Student: How can a small protein grip a site where a strand edge and greasy side chains lie among charges of both signs? That is the problem posed by this STAS/SEC14 domain-containing protein from Asticcacaulis.

The target sequence is: MSQKYRLSVYLDDIHSILIARVFGPMPSAELCDRFIEAYAEIGEPWRYDRLIDFRRYTGHLEDEDRERFAQTWAEWTRNVPEGRRVAFVTHDAVEEDSIQRDYASFPKDTMRNFYTADEALDWLTGRSGEVEFVPLALRA

The starting 75-residue minibinder is: MKKLKKILLNEGGKLYPFRIMVFDSDDDDDDDDDDDDDVIVATPSEFISRFARADDEDDVEDEKELLRLYLRLQQ

Predicted complex (target, then binder):
């Protein structure tokens, strides 16, 4: 009996936010293919700040598939001058270290890890911001 | 090839638009042969029933979290 898996991609065009959520043991190559397929259908995925939720993902991304996606992304964005914020939502710090190792593959984007989707979304919208208070070190 | 579906989420009589695409492990690709841009109008409960597996409590809770986050954005 096959184990179930899913990739869901949601777009809020008012706020230019993309939310992707991965569930189950989706094979590495297929996950890469489905992200590429989804982003191609969107057309200009680089125009969105992105929340990628891995908390339900029970598979494993292989390095060759990570590199294949990064290469595809680099080709799509060759002439795109500025990147966006990408928030990853994970259960633990080990996954955070993996994301930081990928940072060089996406040099235009700003990437951060979060343990909850609320924190990630706040950061993407600027609502996690230090804007509501004035730390003395920043205003002096 | 999957297509983005447009949703009008009916919450409290107000309509909130978003688009969605889902890839499932047991997808039958020939089930979605309608390529037009039909809009799905759904309450939160109807959306969850359509896009979450009812027998998977974690999946239902994930879709509820998504709707809560999305509605929070609209505030």

Tutor: It has to pay for the water it displaces with well-matched contacts. Every structure and binding outcome here is computed, not measured. Each step mutates the binder and is compared with the baseline, the best design so far.

Student: Take L4R. The binder's loop residue Leu4 rests on target Leu11, Glu41 and Ile42.

Tutor: Computed binding holds level, so the starting design remains the baseline. Arg4 forms a salt bridge with target Glu41 but leaves Leu11 and Ile42, perhaps an even trade of hydrophobic contact for charge pairing.

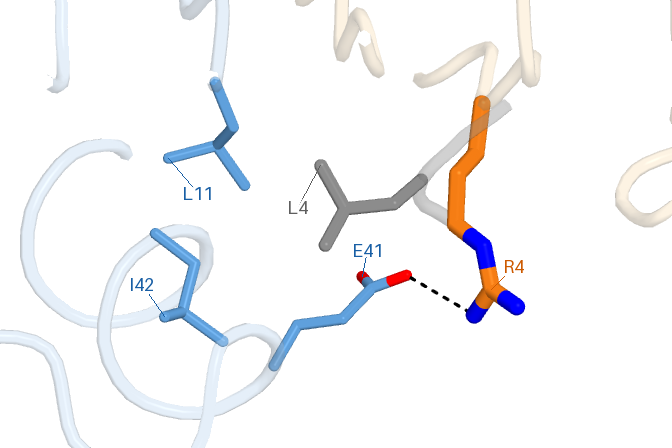
L4R near target Leu11, Glu41 and Ile42, with the old side chain gray, the new one orange and target residues blue. In every panel, a dashed line is a polar contact in that particular model; the text follows the consensus of the predictions, so the two can differ.

Student: What about D62W/R72E/Q74H, in the binder's second helix? Asp62 pairs with target Arg21 and Arg56, Arg72 pairs with target Asp118 and Asp122, and Gln74 hydrogen-bonds to target Asp12.

Tutor: They perform about the same in silico and are dropped. Trp62 spreads over target Arg21, Phe23, Asp53, Arg55 and Arg56, while His74 adds target Ile14 and His15. That extra surface may offset the lost salt bridges and Glu72's repulsion from target Asp118.

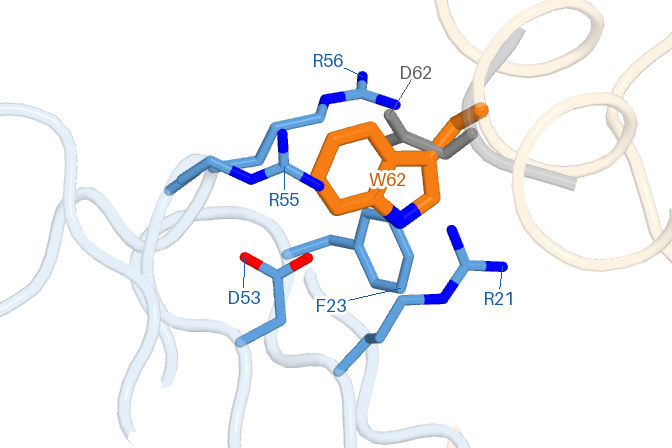
D62W with target Arg21, Phe23, Asp53, Arg55 and Arg56.

Student: And F18A/F51M/Y70R? Binder Phe18, in the second strand, grazes target Tyr10 and Leu11. In the helices, Phe51's backbone bonds to target Arg6, and Tyr70 leans on target Asp12.

Tutor: Computed binding goes down, and the baseline stands. Ala18 and Arg70 both meet target Tyr10, but Met51 loses the bond to Arg6. Removing these aromatic rings might also loosen the binder's fold, though no single mutation can be blamed.

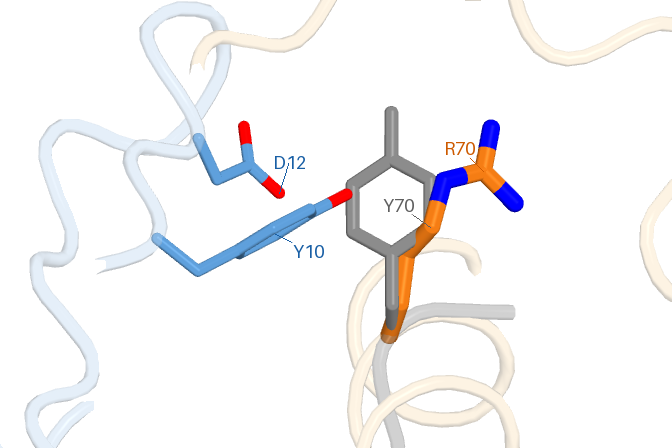
Y70R with target Tyr10 and Asp12.

Student: In the second helix, binder Glu63 salt-bridges to target Arg6 and hydrogen-bonds to target Tyr10. What does E63N do?

Tutor: It is predicted to bind more tightly and becomes the baseline. Asn63 hydrogen-bonds to Arg6, while binder Arg53, Asp56 and Asp58 gain contacts with target Tyr5, Lys4 and Phe23, respectively. A shorter, neutral side chain may ease crowding among the binder's many acids and let its neighbors settle.

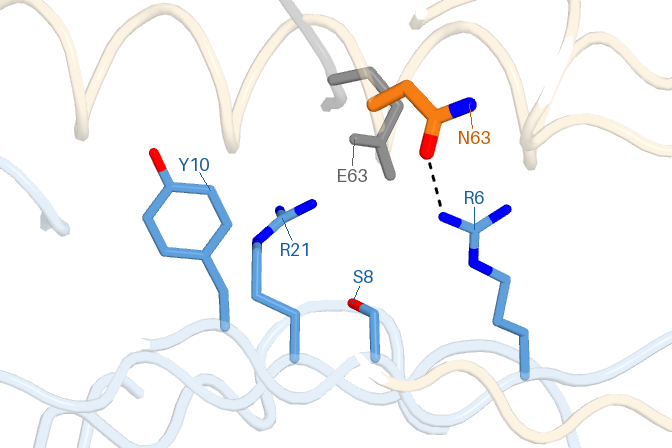
E63N with target Arg6, Ser8, Tyr10 and Arg21.

Student: Further along that helix, R68M replaces an arginine paired with target Asp118.

Tutor: This variant underperforms in silico and is set aside. Met68 finds no lasting partner, and binder Glu65 trades its salt bridge with target Arg55 for one with Arg21. Losing the Asp118 pairing may contribute, but the surrounding shifts could matter as much.

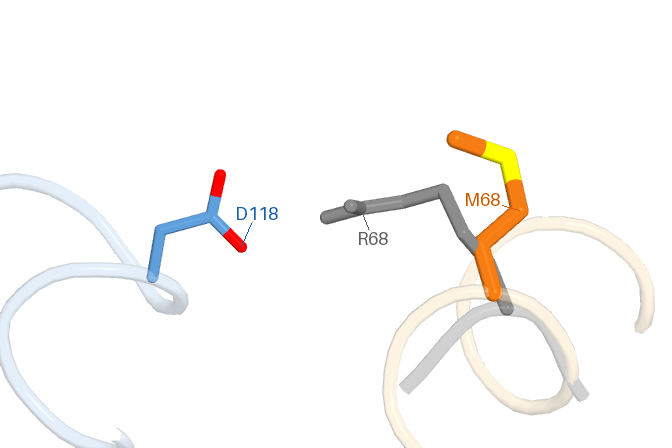
R68M with target Asp118.

Student: How does L4I/R53K/N63K fare? Binder Leu4 covers target Leu11, Glu41 and Ile42, loop residue Arg53 touches target Lys4 and bonds to Tyr5's backbone, and Asn63 bonds to target Arg6.

Tutor: The set is predicted to destabilize the complex, so the baseline stays. Ile4 no longer reaches Ile42, Lys53 disengages, and Lys63 puts a positive charge beside Arg6. Repulsion is a plausible cause, but so are the lost contacts.

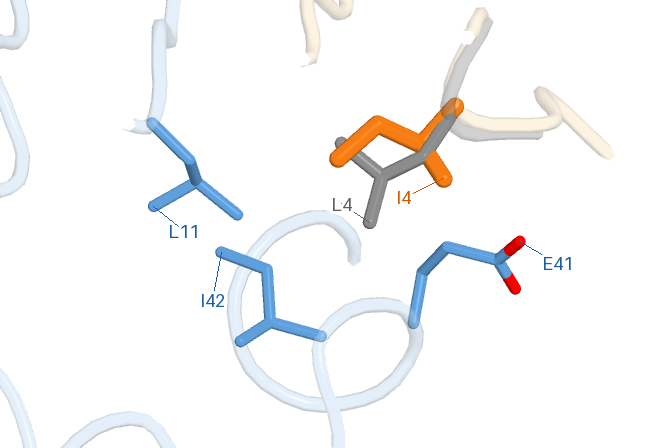
L4I with target Leu11, Glu41 and Ile42.

Student: Consider K3R/V22E/R53L. Binder Lys3 only brushes target Glu41, strand residue Val22 sits against target Arg6, and Arg53 meets target Lys4 and Tyr5.

Tutor: Computed binding goes down sharply, and none is kept. Arg3 remains peripheral, Leu53 loses the target, and Glu22 hydrogen-bonds to target Ser8 and Tyr10. Those bonds may not repay the cost of stripping water from a carboxylate, although the loss of Arg53 could also be responsible.

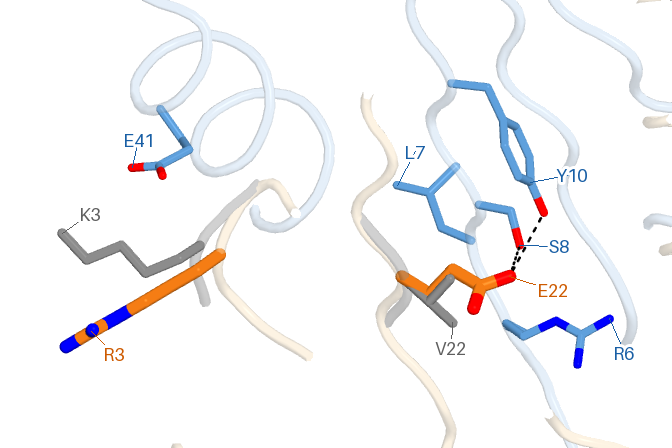
V22E and K3R with target Arg6, Ser8, Tyr10 and Glu41.

Student: What of F23L/L73F/Q75Y? The binder's strand residue Phe23 lies against target Leu7, Arg34, Glu37 and Ala38. Helical Leu73 meets target Ile17, Leu121 and Arg127, and terminal Gln75 skims that arginine.

Tutor: This design is predicted to bind more weakly and is discarded. Phe73 touches more of the target and Tyr75 finds target Phe133, but Leu23 falls short of Glu37 and Ala38. The gains at the tail may not make up for poorer filling beside the strand.

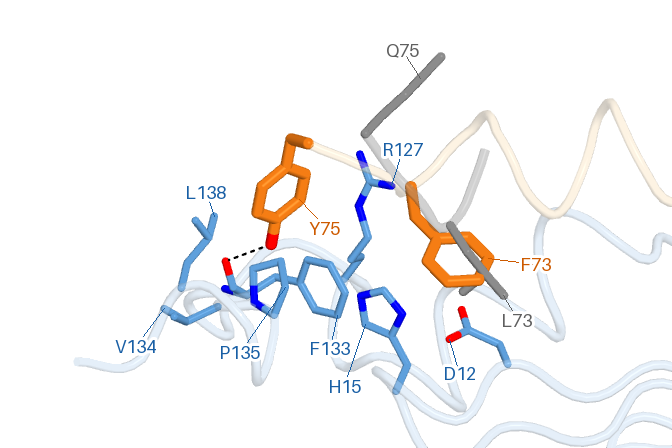
L73F and Q75Y with target Asp12, His15, Arg127 and Phe133.

Student: Then there is I20M/M21I/L66F. On the binder's strand, Ile20 touches target Tyr10, while Met21 pairs backbones with target Val9 and reaches Ala38 and Glu41. Helical Leu66 contacts target Tyr10, Ile19 and Arg21.

Tutor: The trio outperforms the baseline in silico and replaces it. Met20 stays on Tyr10, Ile21 keeps the backbone pairing and now nestles against Val9, and Phe66 covers Tyr10 and Ile19. Branched isoleucine favors strands, and phenylalanine may fit the hydrophobic patch better, but the credit cannot be divided.

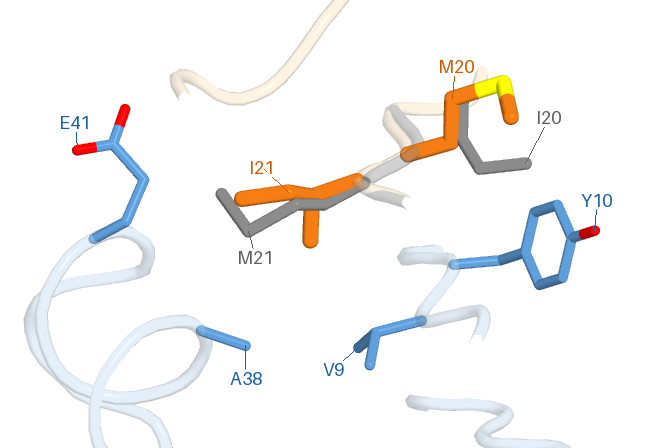
M21I and I20M with target Val9, Tyr10, Ala38 and Glu41.

Student: How about D29E/R68Y/Y70Q? The binder's loop residue Asp29 has no regular partner, Arg68 pairs with target Asp118, and Tyr70 rests on target Asp12.

Tutor: They are predicted to destabilize the complex substantially, so the baseline holds. Glu29 stays unengaged, Tyr68 hydrogen-bonds to Asp118, and Gln70 hardly reaches Asp12. Giving up a charge pair and a ring together may weaken the helix's hold.

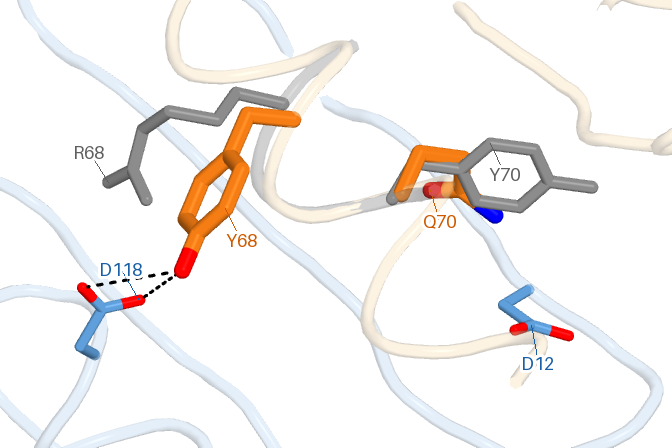
R68Y and Y70Q with target Asp12 and Asp118.

Student: What does Q74H do alone, given binder Gln74's hydrogen bond to target Asp12?

Tutor: Computed binding is essentially unchanged, as is the baseline. His74 keeps that bond and adds contact with target Ile14 and His15, possibly too exposed at the helix end to help.

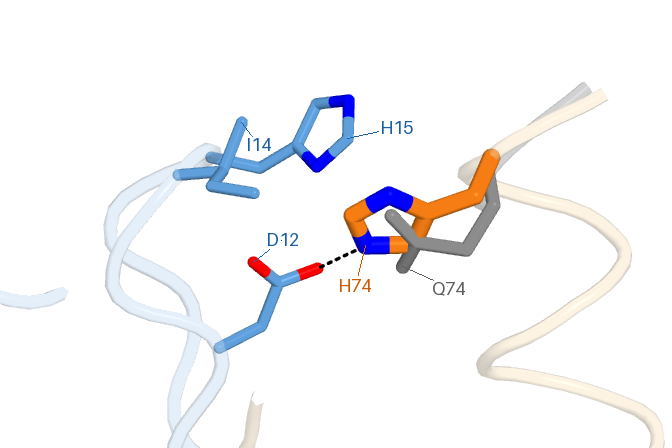
Q74H with target Asp12, Ile14 and His15.

Student: E61D shortens a helical binder residue lying against target Arg56. Does that matter?

Tutor: It is predicted to bind about as tightly and is not adopted. Asp61 scarcely reaches Arg56, suggesting that this contact contributes little.

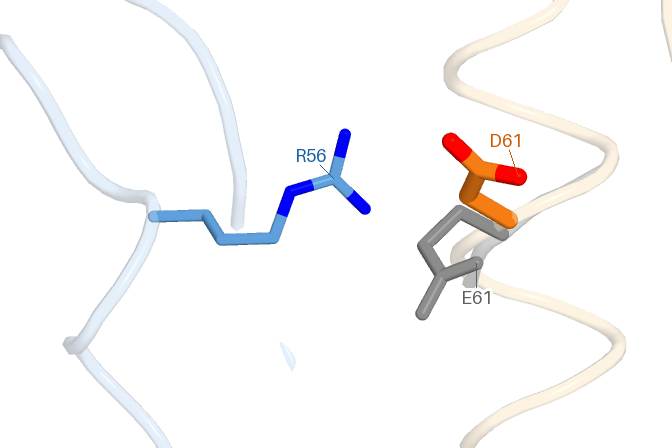
E61D with target Arg56.

Student: And S25E? Binder Ser25, just past the strand, touches target Lys4 and hydrogen-bonds to the backbone of target Tyr5.

Tutor: The two designs tie in silico, so serine stays. Glu25 still meets both residues but loses the backbone-to-backbone bond. It forms no salt bridge with Lys4, which may be why the charge brings nothing.

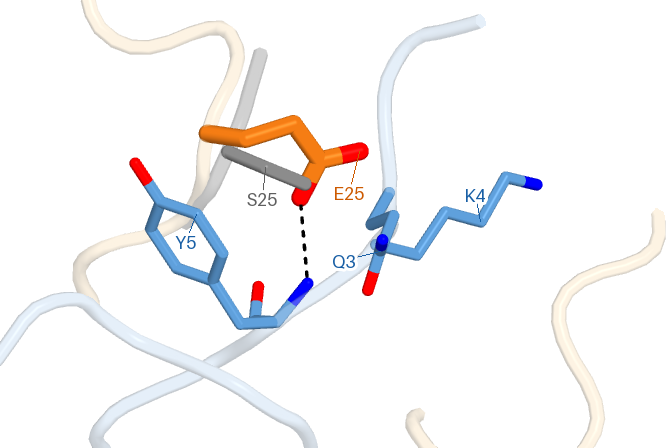
S25E with target Gln3, Lys4 and Tyr5.

Student: Binder Asp62 now pairs with target Arg6 and Arg21, bonds to Ser8 and touches the target's Phe23. What happens with D62E?

Tutor: Predicted stability is much the same, and aspartate is retained. The longer Glu62 pairs with target Arg21 and Arg56 and bonds to target Tyr10, apparently exchanging one set of polar partners for an equivalent one.

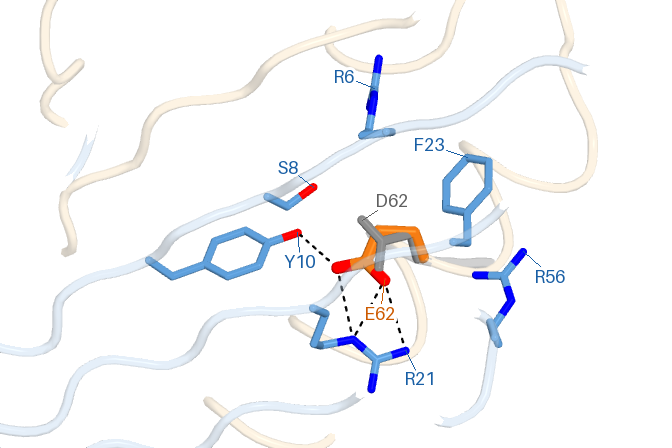
D62E with target Arg6, Ser8, Tyr10, Arg21, Phe23 and Arg56.

Student: What about R53K/Y70V/L73Q? Binder Arg53 meets target Lys4 and Tyr5, Tyr70 meets target Asp12, and Leu73 lies among target Asp12, His15, Ile17 and Leu121.

Tutor: This combination is predicted to bind far more weakly and is dropped. Lys53 brings only like charge to Lys4, Val70 shifts to target Tyr10, and Gln73 loses Ile17. A polar amide probably suits that greasy spot poorly, though all three mutations may contribute.

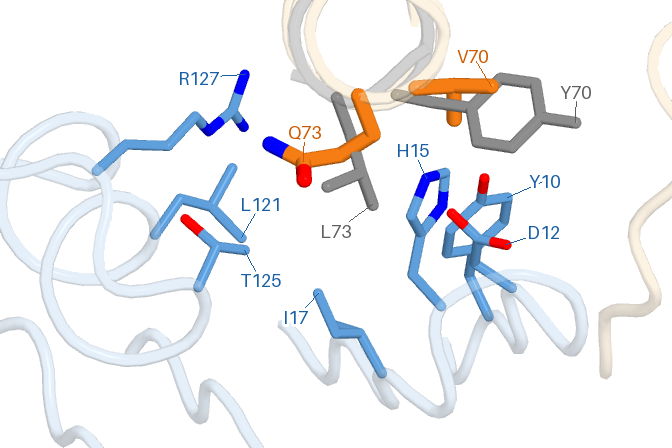
L73Q and Y70V with target Tyr10, Asp12, His15, Ile17 and Leu121.

Student: And K3Y/D58S/R68Q? Binder Lys3 grazes target Glu41, helical Asp58 touches target Phe23 and pairs with Arg56, and Arg68 pairs with target Asp118.

Tutor: Computed binding neither rises nor falls appreciably, leaving the baseline in place. Tyr3 makes little contact, Ser58 hydrogen-bonds to Arg56, and Gln68 lets go of the target. Binder Lys2 gains salt bridges with target Glu37 and Glu41, which may compensate, so the Arg68 pairing is not indispensable in every setting.

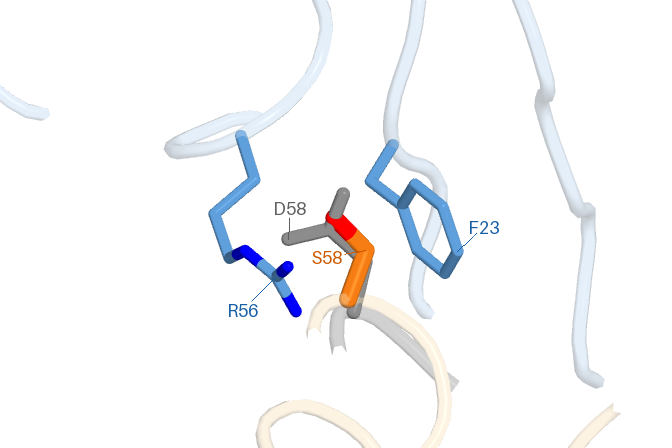
D58S with target Phe23 and Arg56.

Student: Which design comes out best overall?

Tutor: The one carrying I20M/M21I/E63N/L66F. It is predicted to bind far more tightly than the start, with a confidently modelled interface.

Its sequence is: MKKLKKILLNEGGKLYPFRMIVFDSDDDDDDDDDDDDDVIVATPSEFISRFARADDEDDVEDNKEFLRLYLRLQQ

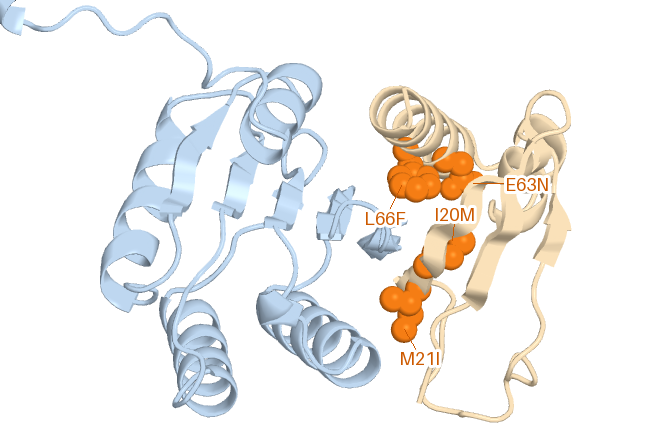
The final complex, with the target pale blue, the binder pale orange and side chains that differ from the start as orange spheres.

Student: So what does this target want from a binder?

Tutor: The predictions favor a strand whose backbone, at binder positions 19, 21 and 23, pairs with target Leu11, Val9 and Leu7. They favor hydrophobic side chains along it: Met20 and Ile21, which arrived together with helical Phe66, and Phe23 against the target's helix. Binder Phe66, Leu69 and Leu73 cover the patch running from target Tyr10 and Ile19 to Ile17 and Leu121.

Around target Arg6, they favor neutral Asn63 over glutamate, with binder acids at 59 and 62 supplying the salt bridges. Binder Arg68 opposite target Asp118 is worth keeping, whereas positions 4, 25, 61, 62 and 74 tolerate some change.

They argue against a positive charge at 63, an acid at 22, a smaller residue at 23, a polar one at 73, and replacing Arg53 or Tyr70. Each of those appears only alongside other mutations, so these warnings are provisional.